Interviewer: The target is a tail assembly chaperone, with this sequence: MATTVYTTEEIQLQDDSKVTLRPLTIKGLRKFMTVMEGFAKAENDEEGFEVLLTAAALCVSKQRPDFYDAEAGKATEAFEDAADMPTIYKILDVCGGVKLNDPNLLAMAAEALGKN

The starting minibinder is: SERETRRIVIEMMKTTIRSIVETEKENKGGSKEAQRKLSILIKLLFILLLLYLQLFLEEAEEKANQ

Structure prediction before any mutation:
């Protein structure tokens, strides 16, 4: 318990509001992966980017329900107005809990890119 | 080319997503091996996702400079 390390970060959005970022819960990660399954079905870059916007909005949707339209399965205009690309990057970085300096992950990524 | 790199990243993301779905089916049995594989695949997906976003940002910057 005392040795648990949390990666949390507060960021300010372009609408002057603040959100607290932390790694997704298991339930949140399951919802995130359901959205990301749509990426596998995307037929062009625009559809793929729309899925990524939706996944990012979902990561903060508990704090900001106005950022995610569950009926449409999409990020809302409010999210697109409040977030810029560095913000989206930061949301995914913190919520995913990934460090790019993990040598095992880098080795796996390199193998996947160099697959014969 | 930058378009070919983007396509490779997209295909790797799709492959990783499919592997996650299959590994989740195995994890219903409580396998420690499946849990470790799932953790690695999810982290790989986030790495690929961040790489994809970086490539997307570079393309948008190129258009803005024209």
């Amino acid at each position: 318990m005392a040795t648990t390390v949390y990666t949390t970060e507060e960021i300010q959005l372009q609408d002057d509001s603040k959100v607290t970022l932390r790694p997704l819960t298991i339930k949140g990660l399951r919802k995130f992966m359901t959205v990301m399954e749509g990426f596998a079905k995307a037929e062009n870059d625009e559809e793929g980017f729309e899925v990524l916007l939706t996944a990012a909005a979902l990561c903060v949707s508990k704090q900001r329900p106005d950022f995610y339209d569950a009926e449409a399965g999409k990020a809302t205009e409010a999210f697109e107005d409040a977030a810029d690309m560095p913000t989206i990057y930061k949301i995914l970085d913190v919520c995913g809990g990934v460090k790019l300096n993990d040598p095992n992950l880098l080795a796996m990524a390199a193998e996947a890119l160099g697959k014969n | 080319s930058e378009r070919e790199t983007r396509r490779i990243v997209i295909e790797m993301m799709k492959t990783t997503i499919r592997s996650i779905v299959e590994t989740e089916k195995e994890n219903k049995g409580g396998s420690k091996e499946a849990q470790r594989k799932l953790s690695i695949l999810i982290k790989l997906l986030f790495i690929l996702l961040l790489l994809y976003l970086q490539l997307f940002l570079e393309e948008a910057e190129e258009k803005a400079n024209q």

Designer: Every structure here, and every gain, loss or tie, is a computational estimate rather than a measurement.

Interviewer: What does the binder mutation L57M do to the strength of the complex?

Designer: It is predicted to strengthen it greatly. The starting design has no reliable placement on the target, whereas Met57, in the binder's second helix, rests against target Met85, Pro86 and Tyr89. A flexible, unbranched side chain may fit that patch better than leucine. This variant becomes the baseline.

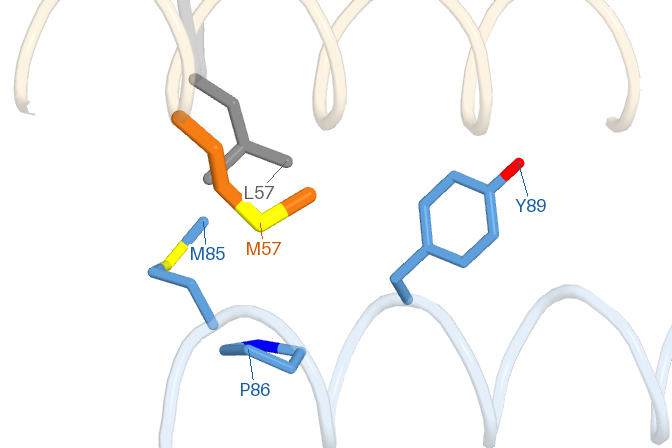
L57M beside target Met85, Pro86 and Tyr89, with the old side chain gray, the new one orange and target residues blue. The close-ups each come from a single predicted structure, whose polar contacts are dashed; the text counts only contacts that most of the models share.

Interviewer: Explain what K14M with I17H does to binding.

Designer: The pair severely impairs predicted binding. In the binder's first helix, Lys14 lies against target Phe39 and Ala40 and hydrogen-bonds to the Ala42 backbone, while binder Ile17 covers target Met36, Glu37, Phe39 and Ala40. The variant has no dependable pose. Methionine cannot donate that bond and histidine is more polar than isoleucine, so either could be responsible.

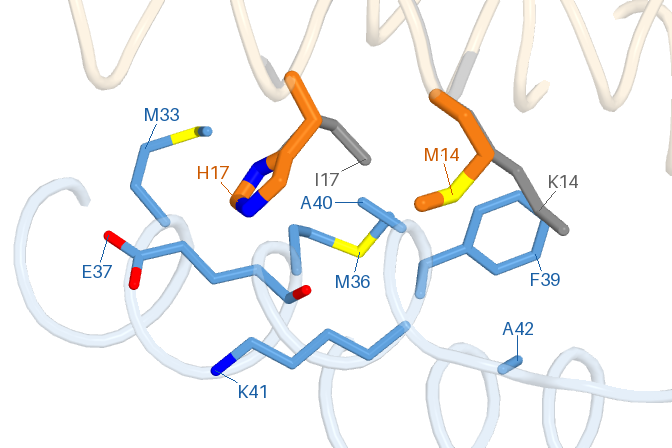
K14M and I17H laid onto the baseline pose, near target Met36, Phe39, Ala40 and Ala42.

Interviewer: How would you tag I10F: better, worse or tie?

Designer: Better, by prediction. Ile10, in the binder's first helix, touches only target Phe39. Phenylalanine keeps that contact and extends to Ala42, Glu43 and Asn44, so wider coverage probably helps. Elsewhere, binder Tyr52 and Phe56 pick up target Asp45, and binder Leu53 trades target Ile88 for Leu52. I10F joins the baseline.

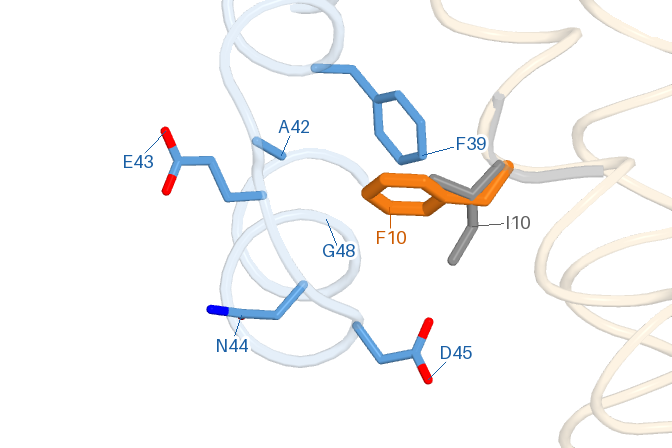
I10F with target Phe39, Ala42, Glu43 and Asn44.

Interviewer: Would F46N with L50Y bind any differently from the baseline?

Designer: Yes, far more weakly in the model, with no convincing placement. On the binder's second helix, Phe46 sits among target Leu29, Phe32, Gly96 and Val98, and binder Leu50 meets target Tyr89, Leu92 and Asp93. Asparagine gives up a large nonpolar surface and tyrosine may crowd its site, but this variant cannot separate the two.

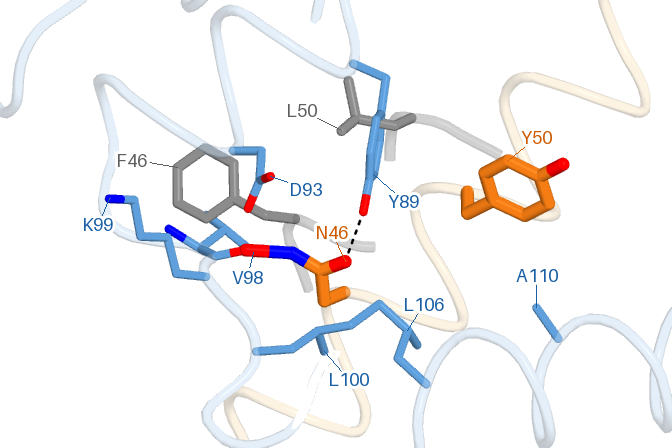
F46N and L50Y with target Tyr89, Asp93, Val98 and Leu100.

Interviewer: How should Y52R with F56R rank against the baseline?

Designer: Far below it in predicted binding. On the second helix, binder Tyr52 hydrogen-bonds to target Asp45 and touches target Leu52, while binder Phe56 lies against target Asp45 and Met85. Arginines might seem suited to the aspartate, yet no reliable pose emerges. Replacing both rings with charges may cost too much packing.

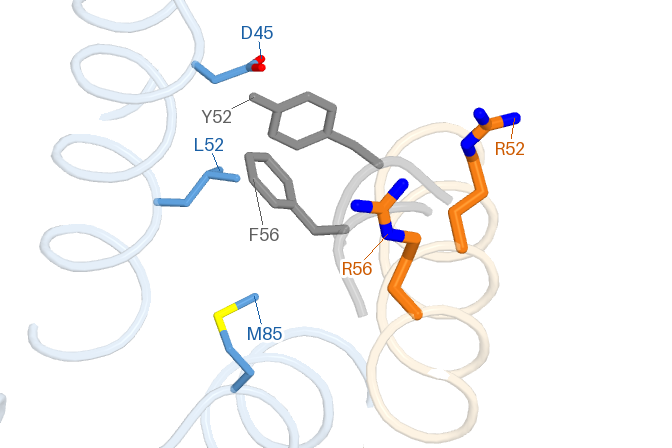
Y52R and F56R laid onto the baseline pose, near target Asp45, Leu52 and Met85.

Interviewer: Gain, loss or no change from R36K?

Designer: No change is predicted. Neither side chain at this position in the binder's second helix holds a lasting contact with the target, and the charge is conserved. Binder Ile40 and Leu41 lose touch with target Ala109 and Leu113, respectively, at no evident cost. The baseline keeps arginine.

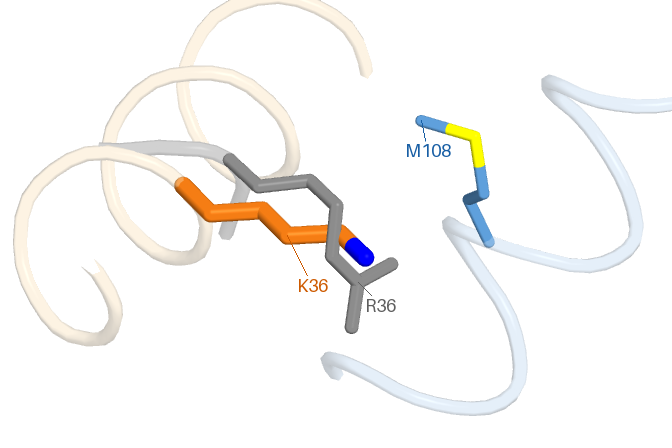
R36K with target Met108.

Interviewer: What does I17F do to the strength of the complex?

Designer: It is expected to weaken it sharply. Binder Ile17 fits against target Met36, Glu37, Phe39 and Ala40, and with phenylalanine the binder cannot be placed with confidence. The ring is probably too large or the wrong shape for this site, although the same substitution helps at position 10.

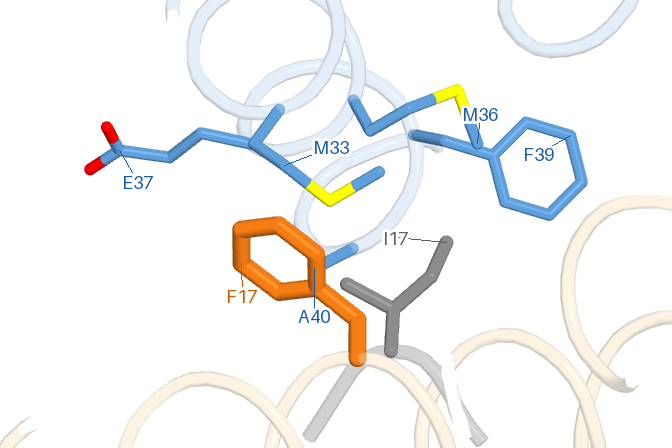
I17F with target Met36, Glu37, Phe39 and Ala40.

Interviewer: Explain how Y52L affects binding.

Designer: It leaves predicted binding about the same. Binder Tyr52 gives up its hydrogen bond to target Asp45 and its contact with target Leu52, and the new leucine leans on target Phe39. Added contacts elsewhere, with target Gly48, Ile88 and Leu100, may compensate, though one with Ala109 goes. The hydrogen bond looks dispensable, but the baseline retains tyrosine.

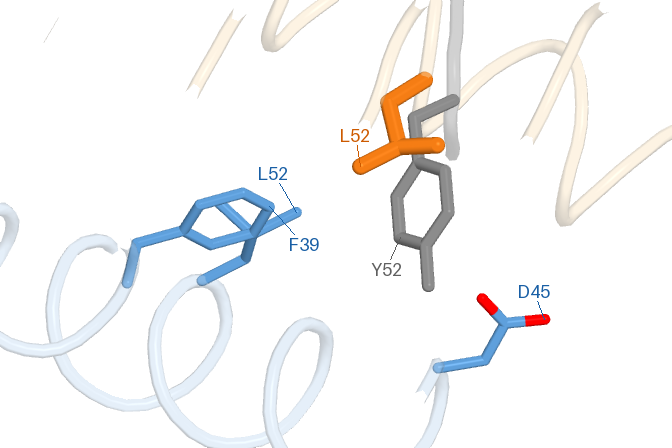
Y52L with target Phe39, Asp45 and Leu52.

Interviewer: Is K43R with I47Y better, worse or a tie?

Designer: A computed tie, so neither is kept. On the binder's second helix, Lys43 touches target Val98, and arginine adds target Leu105 and a salt bridge to Asp102. Binder Ile47 meets target Val98, Leu100 and Leu105, whereas tyrosine meets Leu100 and Leu106. An extra charge pair need not bring a net gain, perhaps because water competes for both partners.

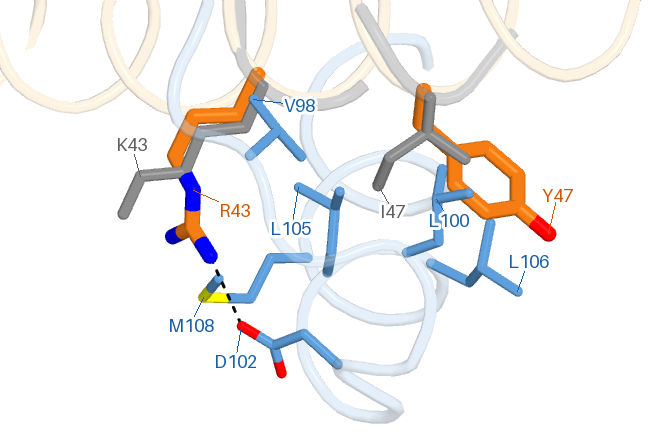
K43R and I47Y with target Val98, Leu100, Asp102, Leu105 and Leu106.

Interviewer: Would F10Y with K14W change how the binder holds the target?

Designer: Yes, the modelled hold is much weaker, and the pose becomes uncertain. Tyrosine adds a hydroxyl where binder Phe10 lies against target Phe39 and the loop from Ala42 to Asn44. Bulky tryptophan replaces binder Lys14, which bonds to that loop's backbone. Either could disturb the fit.

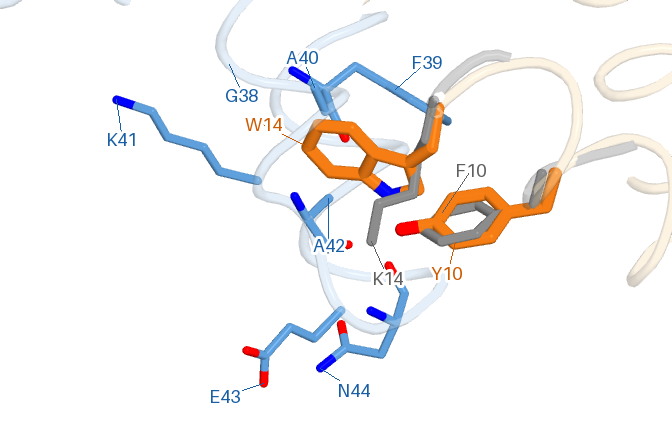
F10Y and K14W laid onto the baseline pose, near target Phe39, Ala40, Ala42 and Asn44.

Interviewer: Where does V21M rank against the baseline?

Designer: Level with it, by prediction. Valine and methionine at this spot in the binder's first helix both touch target Glu37, so the longer chain finds no new partner. Binder Leu44 also loses contact with target Leu113. Valine stays.

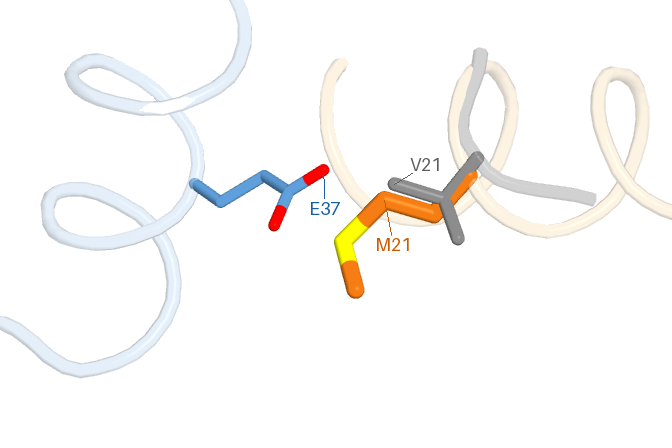
V21M with target Glu37.

Interviewer: Gain, loss or no change from M13F with L50Y?

Designer: A large predicted loss, with no trustworthy pose. Met13, in the binder's first helix, rests on target Phe39, and binder Leu50 on target Tyr89, Leu92 and Asp93. Both mutations introduce rigid rings that may not fit, and the pairing leaves the effect of M13F alone unknown.

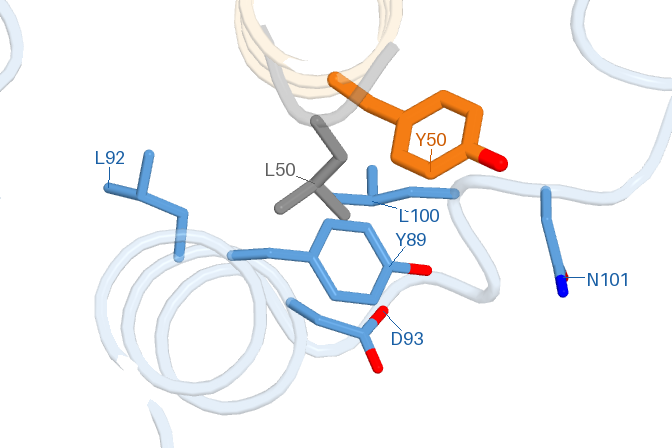
L50Y with target Tyr89, Leu92 and Asp93.

Interviewer: What does I40V do to the strength of the complex?

Designer: Nothing notable in the model. Ile40, in the binder's second helix, touches target Met108 and Ala109, and the shorter valine keeps only Met108. That suggests the alanine contact contributes little. The baseline is unchanged.

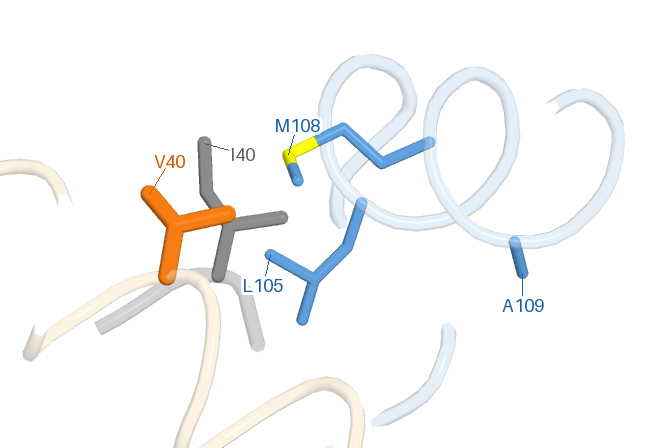
I40V with target Leu105, Met108 and Ala109.

Interviewer: Explain what L50Y alone does to binding.

Designer: It greatly impairs predicted binding. Binder Leu50 nestles against Tyr89, Leu92 and Asp93 on a target helix, and tyrosine leaves no reliable pose, probably for lack of room. This mutation could by itself account for the losses in both earlier pairs containing it, so those say little about F46N or M13F.

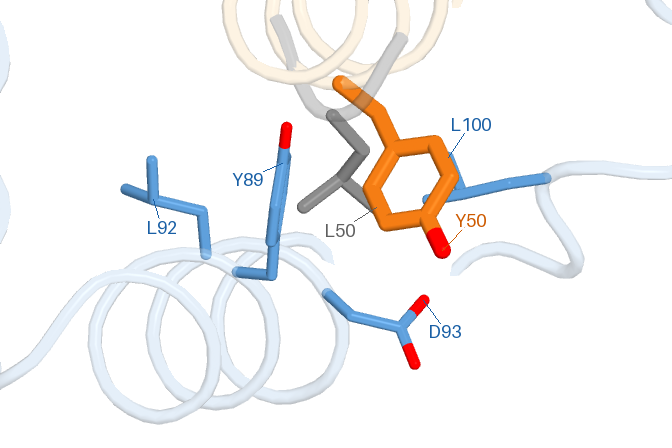
L50Y with target Tyr89, Leu92, Asp93 and Leu100.

Interviewer: Better, worse or tie for F10I with K14F?

Designer: Far worse, as computed, and without a credible placement. Returning binder position 10 to isoleucine removes the ring that reaches the target loop, and K14F removes the hydrogen-bond donor to target Ala42. An earlier baseline has a well-defined pose with Ile10, so replacing Lys14 probably explains why this variant lacks one.

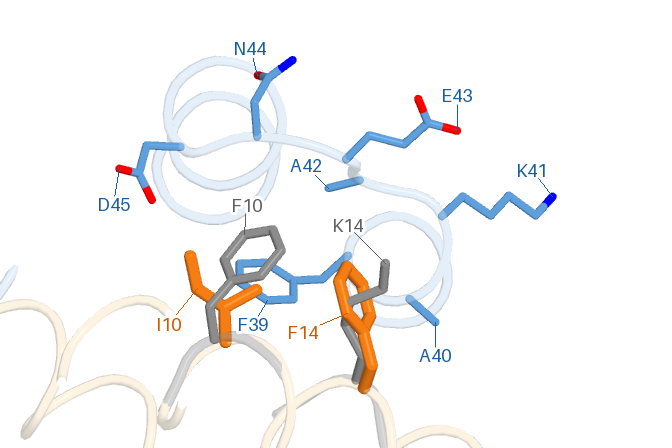
F10I and K14F laid onto the baseline pose, near target Phe39, Ala40, Ala42 and Asn44.

Interviewer: Would I47K bind any differently from the baseline?

Designer: No, essentially no differently in the prediction. Binder Ile47 touches target Val98, Leu100 and Leu105, while lysine makes no persistent contact, and binder Leu49 also loses target Leu52. The contacts do not explain why this costs so little. Isoleucine is retained.

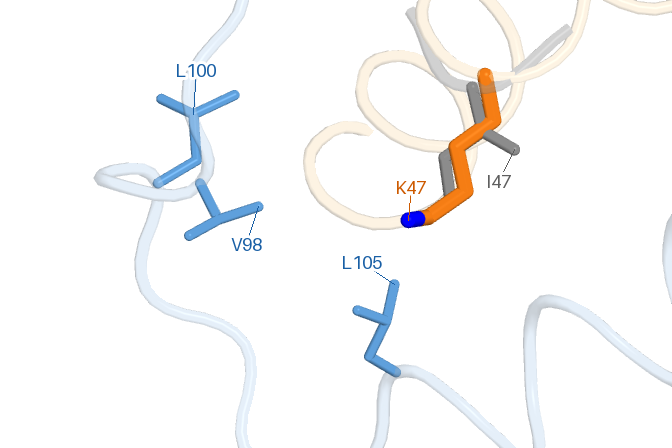
I47K with target Val98, Leu100 and Leu105.

Interviewer: How should L49I with F56M be ranked?

Designer: Above the baseline in predicted binding, and both are carried forward. On the second helix, binder Ile49 keeps leucine's contacts with target Met36, Leu52 and Leu92 and adds Phe32. Binder position 56 shifts from target Asp45 and Met85 to target Phe49, which binder Leu53 now touches too. Closer nonpolar packing is a plausible cause, but neither mutation can be credited alone.

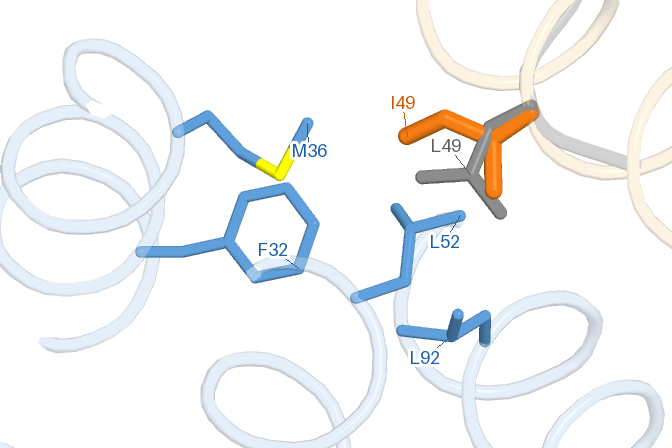
L49I with target Phe32, Met36, Leu52 and Leu92.

Interviewer: Gain, loss or no change from L53Q?

Designer: A large computed loss. Leu53, in the binder's second helix, lies against target Phe49, Leu52 and Tyr89, and glutamine retains only Tyr89. Its polar amide is probably a poor match for this oily patch, so leucine stays.

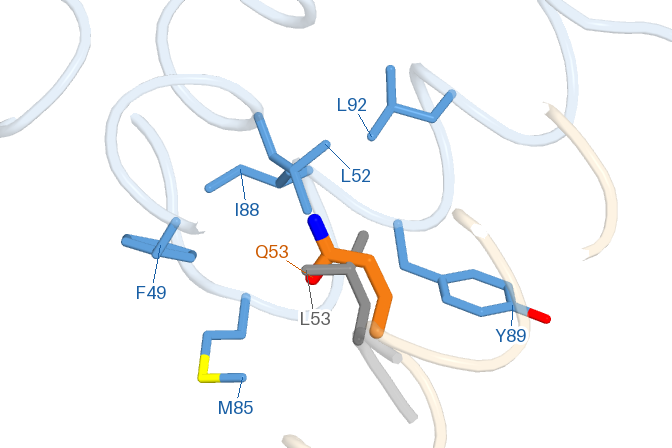
L53Q with target Phe49, Leu52 and Tyr89.

Interviewer: What does F10Y with F46G do to the strength of the complex?

Designer: The pair is predicted to weaken it severely, leaving the pose unresolved. Glycine removes the binder's Phe46 ring from target Leu29, Phe32, Gly96 and Val98, and may also loosen the helix. Tyrosine adds a hydroxyl where binder Phe10 meets target Phe39, Ala42 and Asn44. Their separate effects are unknown.

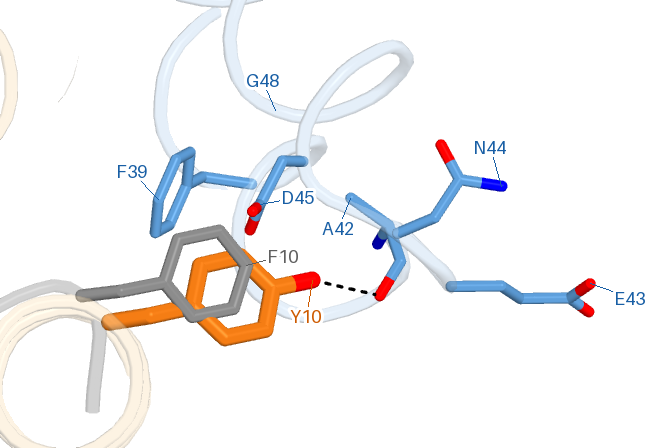
F10Y with target Phe39, Ala42 and Asn44.

Interviewer: Which design ranks best overall?

Designer: The one carrying L57M, I10F, L49I and F56M, which is predicted to bind far better than the start: SERETRRIVFEMMKTTIRSIVETEKENKGGSKEAQRKLSILIKLLFILILLYLQLMMEEAEEKANQ

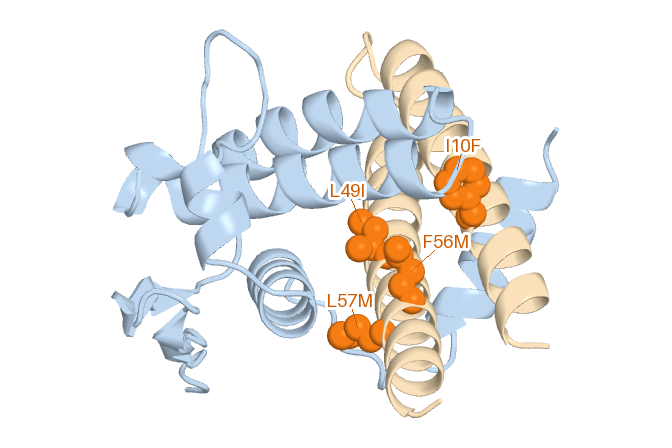
The whole final complex, with the target pale blue, the binder pale orange and side chains that differ from the start as orange spheres.

Interviewer: What does this target want from a binder?

Designer: The predictions favor two helices presenting a mostly nonpolar face of carefully sized side chains. On the binder's first helix, that means phenylalanine at 10 to span target Phe39 and the adjoining loop, lysine at 14 to bond to that loop's backbone, and compact isoleucine at 17.

On the second helix, they favor leucines at 50 and 53 and methionine at 57, all around target Tyr89, together with the binder pair Ile49 and Met56, which reach target Phe32 and Phe49. Binder Phe46 also looks worth keeping, though the evidence for it, as for Lys14, comes only from paired mutations. Binder positions 21, 36, 40, 43 and 47 tolerate the substitutions described without benefit, as does 52 with leucine.

The predictions argue against phenylalanine at 17, tyrosine at 50, a polar side chain such as glutamine at 53, and arginines at 52 and 56 together. Added bulk appears useful where it can reach more of the target, as at 10, and costly where a smaller side chain already seems to fill the space.